Our target is 4a-hydroxytetrahydrobiopterin dehydratase, an enzyme that helps recycle the cofactor tetrahydrobiopterin. The site combines a largely nonpolar helical face with a neighboring strand, and our binder is a nanobody.

Target sequence: MLVATSCILRSYPLYTTLFRRNMSKLSESQRDTLLKPLLDSNGWAMVTDRDAIKKSYVFSDFNEAFGFMSRVALRADKVDHHPEWFNVYNKVEVTLSTHDCQGLSTRDVDLAKFCDKVAKASKQ

Starting nanobody, numbered sequentially and not by an antibody scheme: QLQLVESGGGLVQAGGSLRLSCTASGSAVYLGWFRQGPGKEREFVAVIITSSGSTYYVDSVKGRFTISRDNAKNTLYLQMNSLKSEDTAVYYCAAFPSPTIMKLYWGKGTRVTVSS

Predicted complex (target, then binder):
């Protein structure tokens, strides 16, 4: 995992370029190839007036919902990219956007796919 | 930063009891216990929703484990009764401190070993 922080990036210009690759907004091509399938086929939707995606999951009970949140949180820590969330009992809404680029990046796409994988393995 | 410090782990015979404690340095939306057994993924054990006081348990510990909280001491407890060998794990105190950011904080863990 490449680390992209302002302190490290300022000292090493080549690192800045490499690390910023994952922090950049999705290009139009990436939106067509990476984002569009999430929107069209996997139940993700654009957030109104924000370059962000969201999806709501409904699980069989709180235990399954909390299990989902916990697994996503563990991945989020590993990749240093944390979703926004809202939970009421068996329902979890996940919102993804990348603060560093004020919009969607490949990190959001990657985490969205992981959320769907975890949810598919969970009892809904 | 939210800091979580566990204590109370140890070696206990099957059928025995242990009480785990966790002191927290701040507030959280969810406070709970997770465990990681040998060769297994970390799994949820018990959780309190701090706003309502509601508690939830994984099925394998229902009726044997009780999660509780002392708000005055900002301390979380896990009373573990009727311990089984399958309860052998490192137990982690955990918290979601933010209502909007999916970030989970952990303690260093405390080891519980249940012998036959």
């Amino acid at each position: 995992m490449l680390v992209a922080t302002s302190c490290i990036l300022r000292s090493y210009p080549l690192y800045t370029t490499l690390f910023r690759r994952n922090m950049s907004k999705l290009s139009e091509s990436q939106r067509d190839t990476l984002l569009k399938p999430l929107l069209d086929s996997n139940g993700w939707a654009m957030v109104t007036d924000r370059d962000a995606i969201k999806k709501s999951y409904v699980f069989s009970d709180f235990n399954e919902a909390f299990g989902f949140m916990s697994r996503v949180a563990l991945r989020a820590d590993k990749v240093d990219h944390h979703p926004e969330w809202f939970n009421v009992y068996n329902k979890v809404e996940v919102t993804l956007s990348t603060h560093d680029c004020q919009g969607l990046s490949t990190r959001d796409v990657d985490l969205a796919k992981f959320c769907d994988k975890v949810a598919k393995a969970s009892k809904q | 930063q939210l800091q979580l410090v566990e204590s109370g782990g140890g070696l206990v015979q099957a059928g025995g009891s242990l009480r785990l404690s966790c002191t927290a340095s701040g507030s959280a939306v969810y406070l709970g216990w997770f465990r990681q057994g040998p060769g297994k993924e970390r799994e949820f054990v018990a959780v309190i929703i701090t706003s309502s006081g509601s508690t939830y348990y994984v099925d394998s510990v229902k009726g044997r484990f009780t999660i509780s909280r002392d708000n005055a001491k900002n301390t979380l407890y896990l009373q573990m009764n009727s311990l089984k060998s399958e309860d052998t794990a490192v137990y982690y105190c955990a918290a979601f401190p933010s209502p909007t950011i999916m970030k989970l904080y952990w303690g260093k863990g405390t080891r519980v070993t249940v012998s036959s």

On the target, the helical face presents Phe62, Phe66, Met69, Val72 and Ala73, while His82 and Pro83 lead into the strand bearing Glu84, Trp85 and Asn87. Every structure and outcome we discuss is a computational prediction, and none comes from an assay.

## Variant 1

We begin with Tyr30→Glu + Phe96→Leu, which the calculation strongly disfavors against the start. Both original binder rings lie against the target's Phe66 and Trp85, and Tyr30 also meets Phe62 and hydrogen-bonds to Asn87. The variant cannot be placed reliably, plausibly because a charge and a smaller side chain cover this aromatic patch poorly. The start remains the running best.

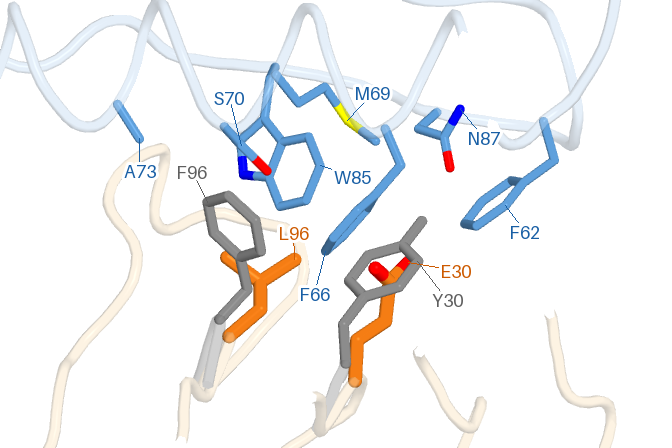
Tyr30→Glu + Phe96→Leu is laid onto the earlier pose, with old side chains gray, new ones orange, and target residues including Phe66 and Trp85 blue. Only one of the repeated predictions is pictured each time, with dashes for its possible hydrogen bonds; the text counts only contacts that most of the models share.

## Variant 2

Met102→Leu + Lys103→Arg is favored by the calculation and becomes the running best. Leucine keeps methionine's contacts with target Val72, Ala73, Pro83 and Trp85, including the backbone hydrogen bond to Pro83, though here it misses Met69. Arginine trades lysine's salt bridge to target Asp77 for a hydrogen bond to His82. The less flexible leucine may suit this nonpolar pocket, but we cannot separate the two edits.

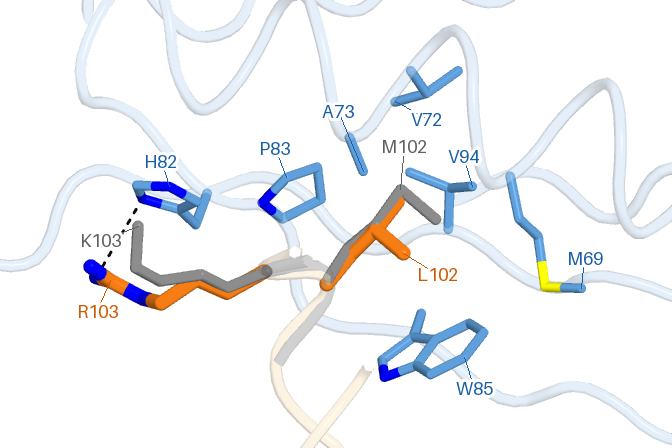
Met102→Leu + Lys103→Arg is shown with target Val72, His82, Pro83 and Trp85.

## Variant 3

Next comes Tyr30→Ala + Leu102→Tyr, which is strongly disfavored. No dependable binding geometry emerges. Alanine removes the ring that met target Phe62, Phe66 and Trp85, while tyrosine may be too large for leucine's pocket.

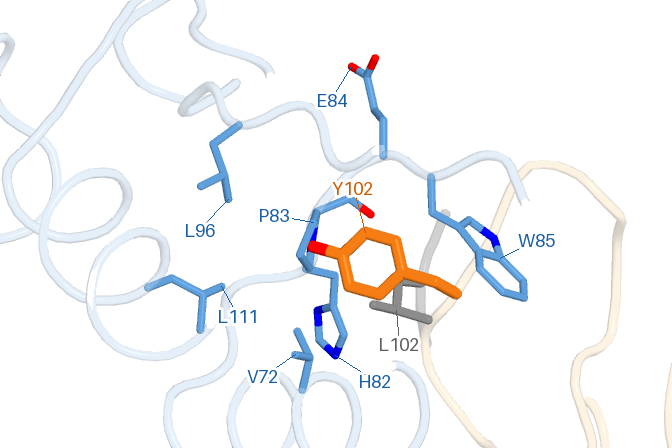
Leu102→Tyr is overlaid on the earlier pose near target Val72, Pro83 and Trp85.

## Variant 4

With Leu102→Val + Leu104→Phe, the design is heavily disfavored. The shorter valine loses target Val72 and the backbone bond to Pro83. Phenylalanine adds target Phe66 and Ser70 to the Ala73 contact at 104, but binder Tyr30 and Ser98 lose Trp85, and Phe96 loses Ala73. The local gain seems to come with a poorer overall fit.

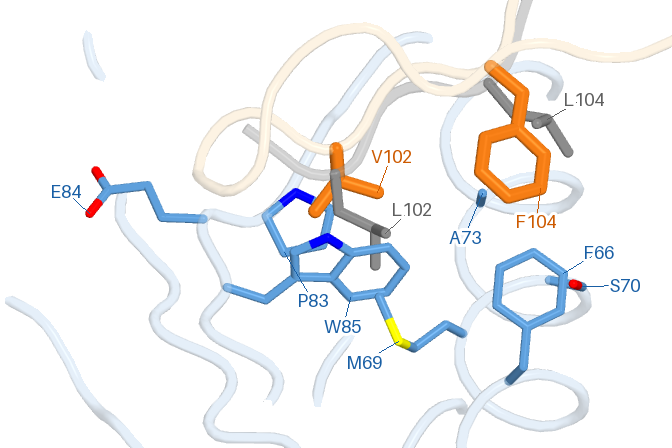
Leu102→Val + Leu104→Phe appears beside target Phe66, Ala73, Pro83 and Trp85.

## Variant 5

The pair Val47→Phe + Pro99→Trp is disfavored by the calculation. Position 47 still meets target Phe62 and Phe66. Where proline only grazed target Trp85, tryptophan bonds to its backbone and rests against it and Phe86. Other contacts appear with target Asn87 and Tyr89, but binder Tyr30, Phe34 and Ile49 each lose one on the helical face, which may outweigh the gains.

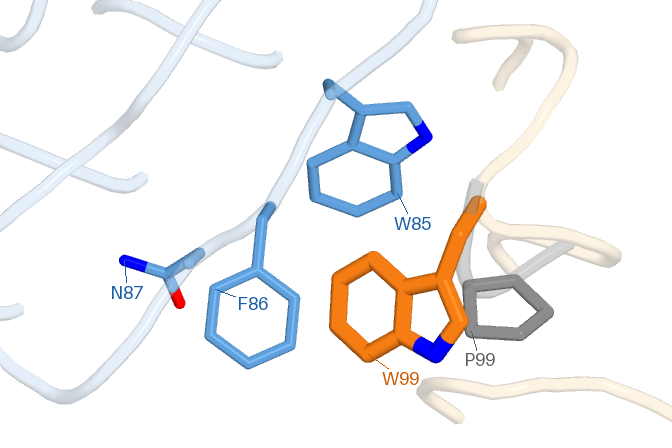
Pro99→Trp is drawn with target Trp85, Phe86 and Asn87.

## Variant 6

Ile49→Leu + Arg103→Ile is neither favored nor disfavored, so the running best stands. Leucine preserves the contact with target Phe62, and Ile103 still lies against target His82, without arginine's hydrogen bond. That suggests the bond contributes little.

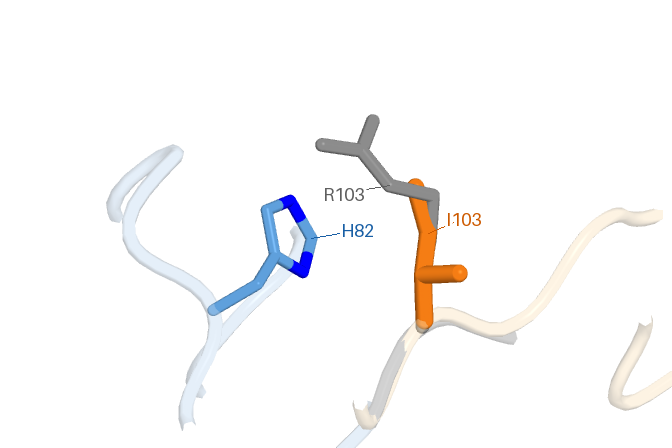
Arg103→Ile is shown next to target His82.

## Variant 7

Now take Phe96→Ile + Pro99→Arg, which the calculation favors, so both edits carry forward. Isoleucine retains target Trp85 but gives up phenylalanine's contacts with Phe66 and Ala73. Arginine, like proline, hardly reaches Trp85. The contacts do not explain this improvement.

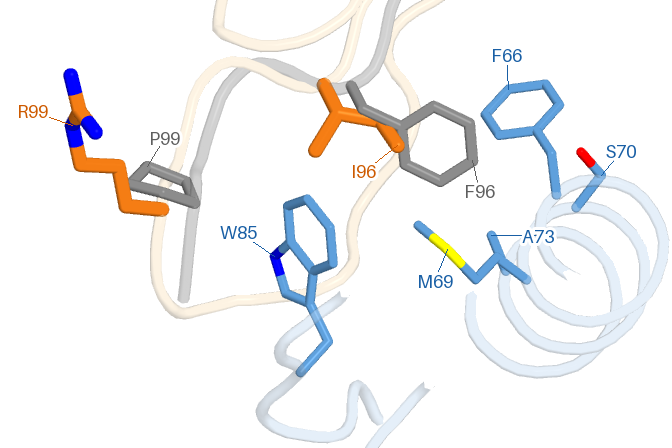
Phe96→Ile + Pro99→Arg appears with target Phe66, Ala73 and Trp85.

## Variant 8

Pro97→Ala + Thr100→Val is favored and gives us a new running best. Neither residue at 97 makes a lasting target contact. Valine keeps threonine's backbone bond to target Trp85 and adds packing against Glu84, while binder Phe44 picks up Asn63 and Ile101 picks up His82. Replacing a hydroxyl with a methyl may improve the fit along the strand, or removing proline may let the loop settle.

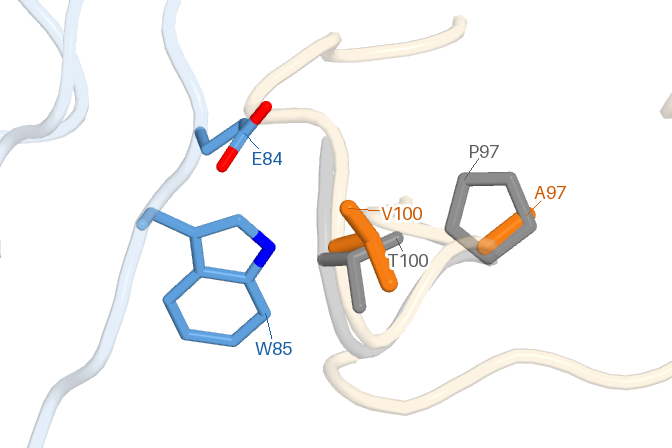
Pro97→Ala + Thr100→Val is drawn with target Glu84 and Trp85.

## Variant 9

Val100→Glu + Leu102→Met is disfavored by a wide margin. Glutamate keeps the backbone bond to target Trp85 but loses the packing against Glu84, perhaps because like charges repel. Methionine matches leucine's contacts, which by now include target Met69, while binder Val29 loses Trp85.

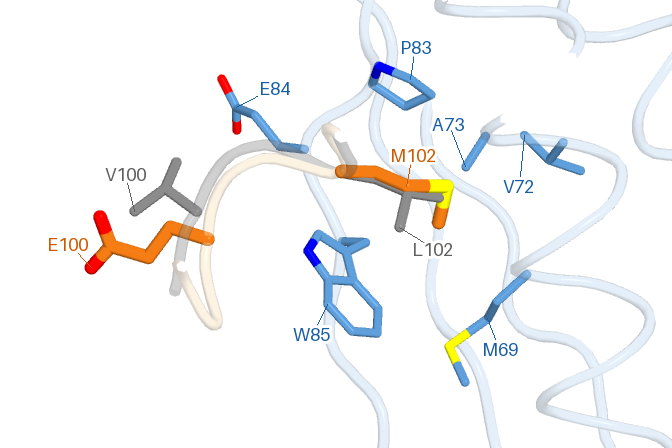
Val100→Glu + Leu102→Met is shown among target Met69, Pro83, Glu84 and Trp85.

## Variant 10

We turn to Val29→Pro + Arg103→Gly, which the calculation strongly disfavors. The old side chains rested on target Trp85 and His82, respectively, and the variant has no trustworthy placement. Proline restricts a backbone and glycine loosens it, so either could disturb a binding loop.

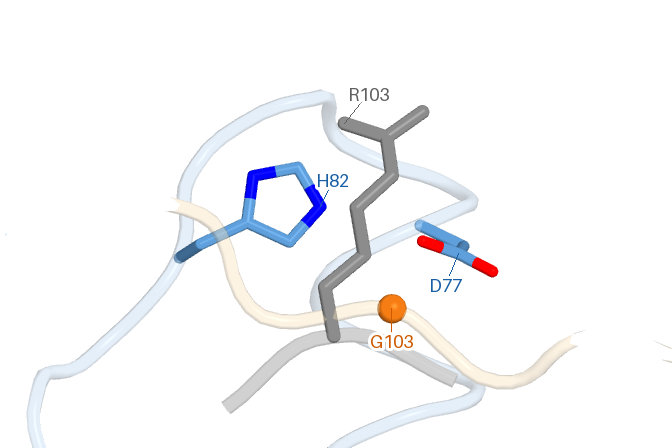
Arg103→Gly appears with target Asp77 and His82.

## Variant 11

Ile96→Leu + Leu102→Met is heavily disfavored. Position 96 leaves target Trp85 and only brushes Phe66, while methionine loses Met69. Binder Trp106 gains a hydrogen bond to target Asp77, but binder Val29, Phe44 and Val100 all lose packing. Even conservative changes in shape can apparently shift the wider interface.

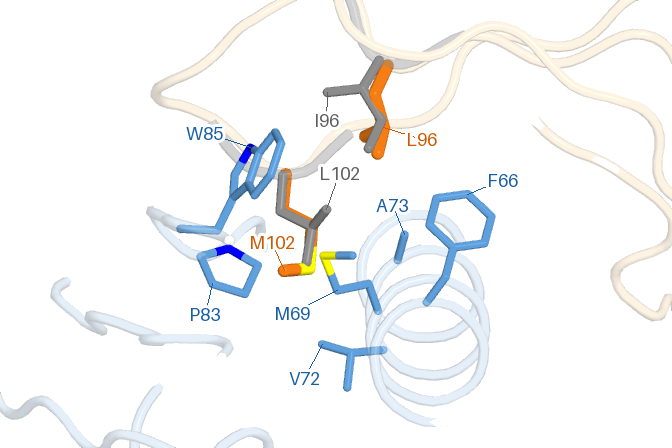
Ile96→Leu + Leu102→Met is drawn near target Phe66, Met69 and Trp85.

## Variant 12

Then we have Ile49→Leu + Ile101→Met, strongly disfavored by the calculation. Both positions keep their target partners, Phe62 for 49 and His82 and Trp85 for 101, yet binder Phe44 and Val100 lose their packing against Asn63 and Glu84. Leu49 was tolerated in variant 6, so suspicion falls on the flexible methionine, although the background differs.

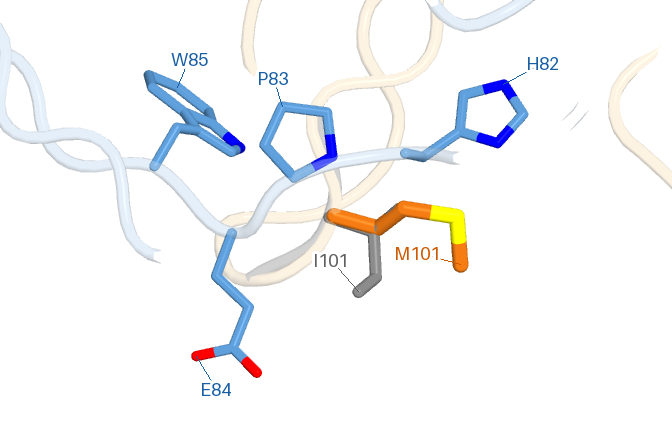
Ile101→Met is shown along target His82, Pro83, Glu84 and Trp85.

## Variant 13

Ile101→Met + Leu102→Ser is also strongly disfavored, and the model finds no convincing complex. The old pair made backbone hydrogen bonds to target Trp85 and Pro83. Small, polar serine would probably leave leucine's nonpolar pocket underfilled, and methionine may add to the cost.

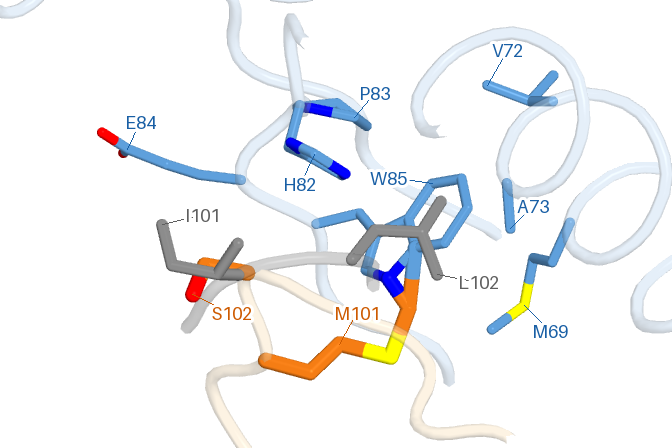
Ile101→Met + Leu102→Ser appears with target Val72, His82, Pro83 and Trp85.

## Variant 14

With Tyr56→Ile + Leu104→Trp, the design is disfavored by a large margin, and its placement is uncertain. Tyrosine lay against target Phe62, and leucine against Ser70 and Ala73. Losing an aromatic contact, crowding the helix with tryptophan, or both could be responsible.

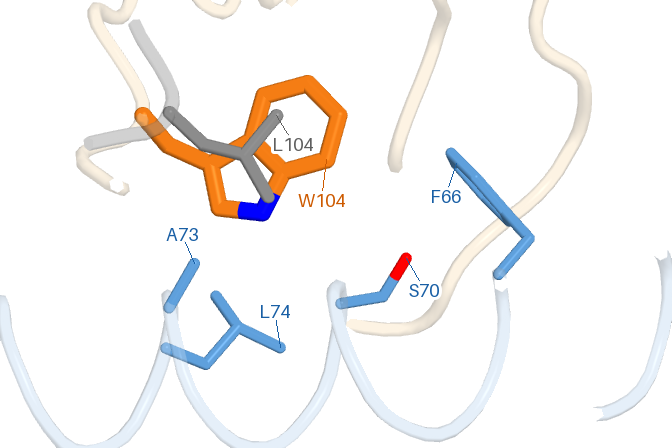
Leu104→Trp is drawn beside target Phe66, Ser70, Ala73 and Leu74.

## Variant 15

Consider Tyr30→Arg + Arg99→Glu, which the calculation disfavors. Arg30 preserves tyrosine's contact with target Trp85 and its hydrogen bond to Asn87, but loses Phe62 and Phe66. Position 99 stays at the fringe of Trp85, so lost aromatic packing is the likelier cause, though the charge reversal could matter.

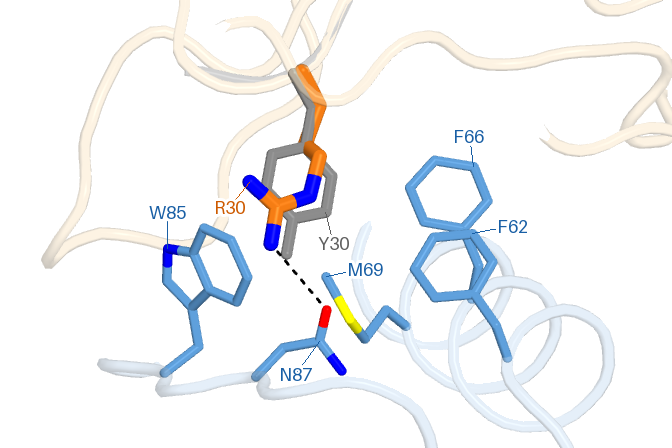
Tyr30→Arg is shown with target Phe62, Phe66, Trp85 and Asn87.

## Variant 16

Val100→Phe + Arg103→Pro is strongly disfavored, with no reliable bound arrangement. Valine met target Glu84 and Trp85, and arginine met His82. A bulky ring or a constraining proline might pull the loop out of line with the target strand.

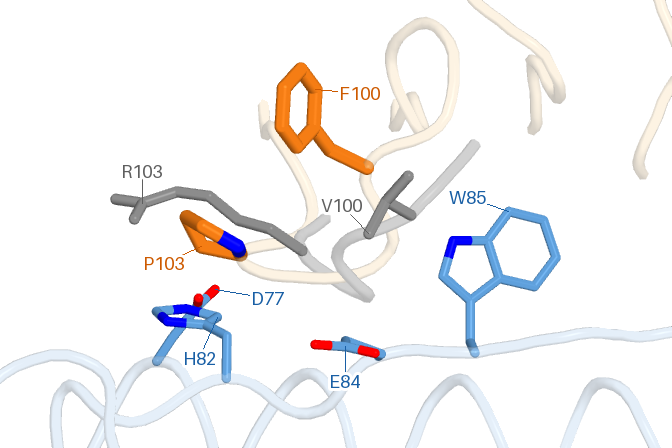
Val100→Phe + Arg103→Pro is laid onto the earlier pose near target Asp77, His82, Glu84 and Trp85.

## What this target wants

The overall best is variant 8, which the calculation strongly favors over the start. It carries Phe96→Ile + Pro97→Ala + Pro99→Arg + Thr100→Val + Met102→Leu + Lys103→Arg, and its interface is predicted with confidence.

Final sequence: QLQLVESGGGLVQAGGSLRLSCTASGSAVYLGWFRQGPGKEREFVAVIITSSGSTYYVDSVKGRFTISRDNAKNTLYLQMNSLKSEDTAVYYCAAIASRVILRLYWGKGTRVTVSS

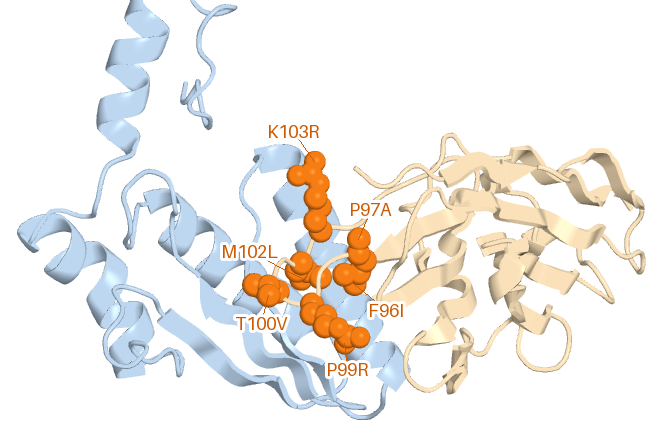
The final complex shows the target in pale blue and the binder in pale orange, with side chains that differ from the start as orange spheres.

The predictions favor a binder loop whose backbone hydrogen-bonds to target Pro83 and Trp85 and whose side chains are branched and nonpolar. Binder Ile96 sits against Trp85, Val100 against Glu84, Ile101 against His82, and Leu102 in the pocket between helix and strand. Position 103 appears to accept arginine or isoleucine, both of which cover target His82.

On the helical face, they favor keeping binder Tyr30, whose ring spans target Phe62, Phe66 and Trp85, and a moderately sized Leu104 against Ser70 and Ala73. Binder Phe34, Phe44, Val47, Ile49, Tyr56 and Trp106 complete the nonpolar cover.

They argue against charged or tiny residues at binder position 30, acidic or bulky ones at 100, methionine at 101, smaller or aromatic ones at 102, glycine or proline at 103, and large rings at 104. Because the edits came in pairs, each of these preferences is an inference.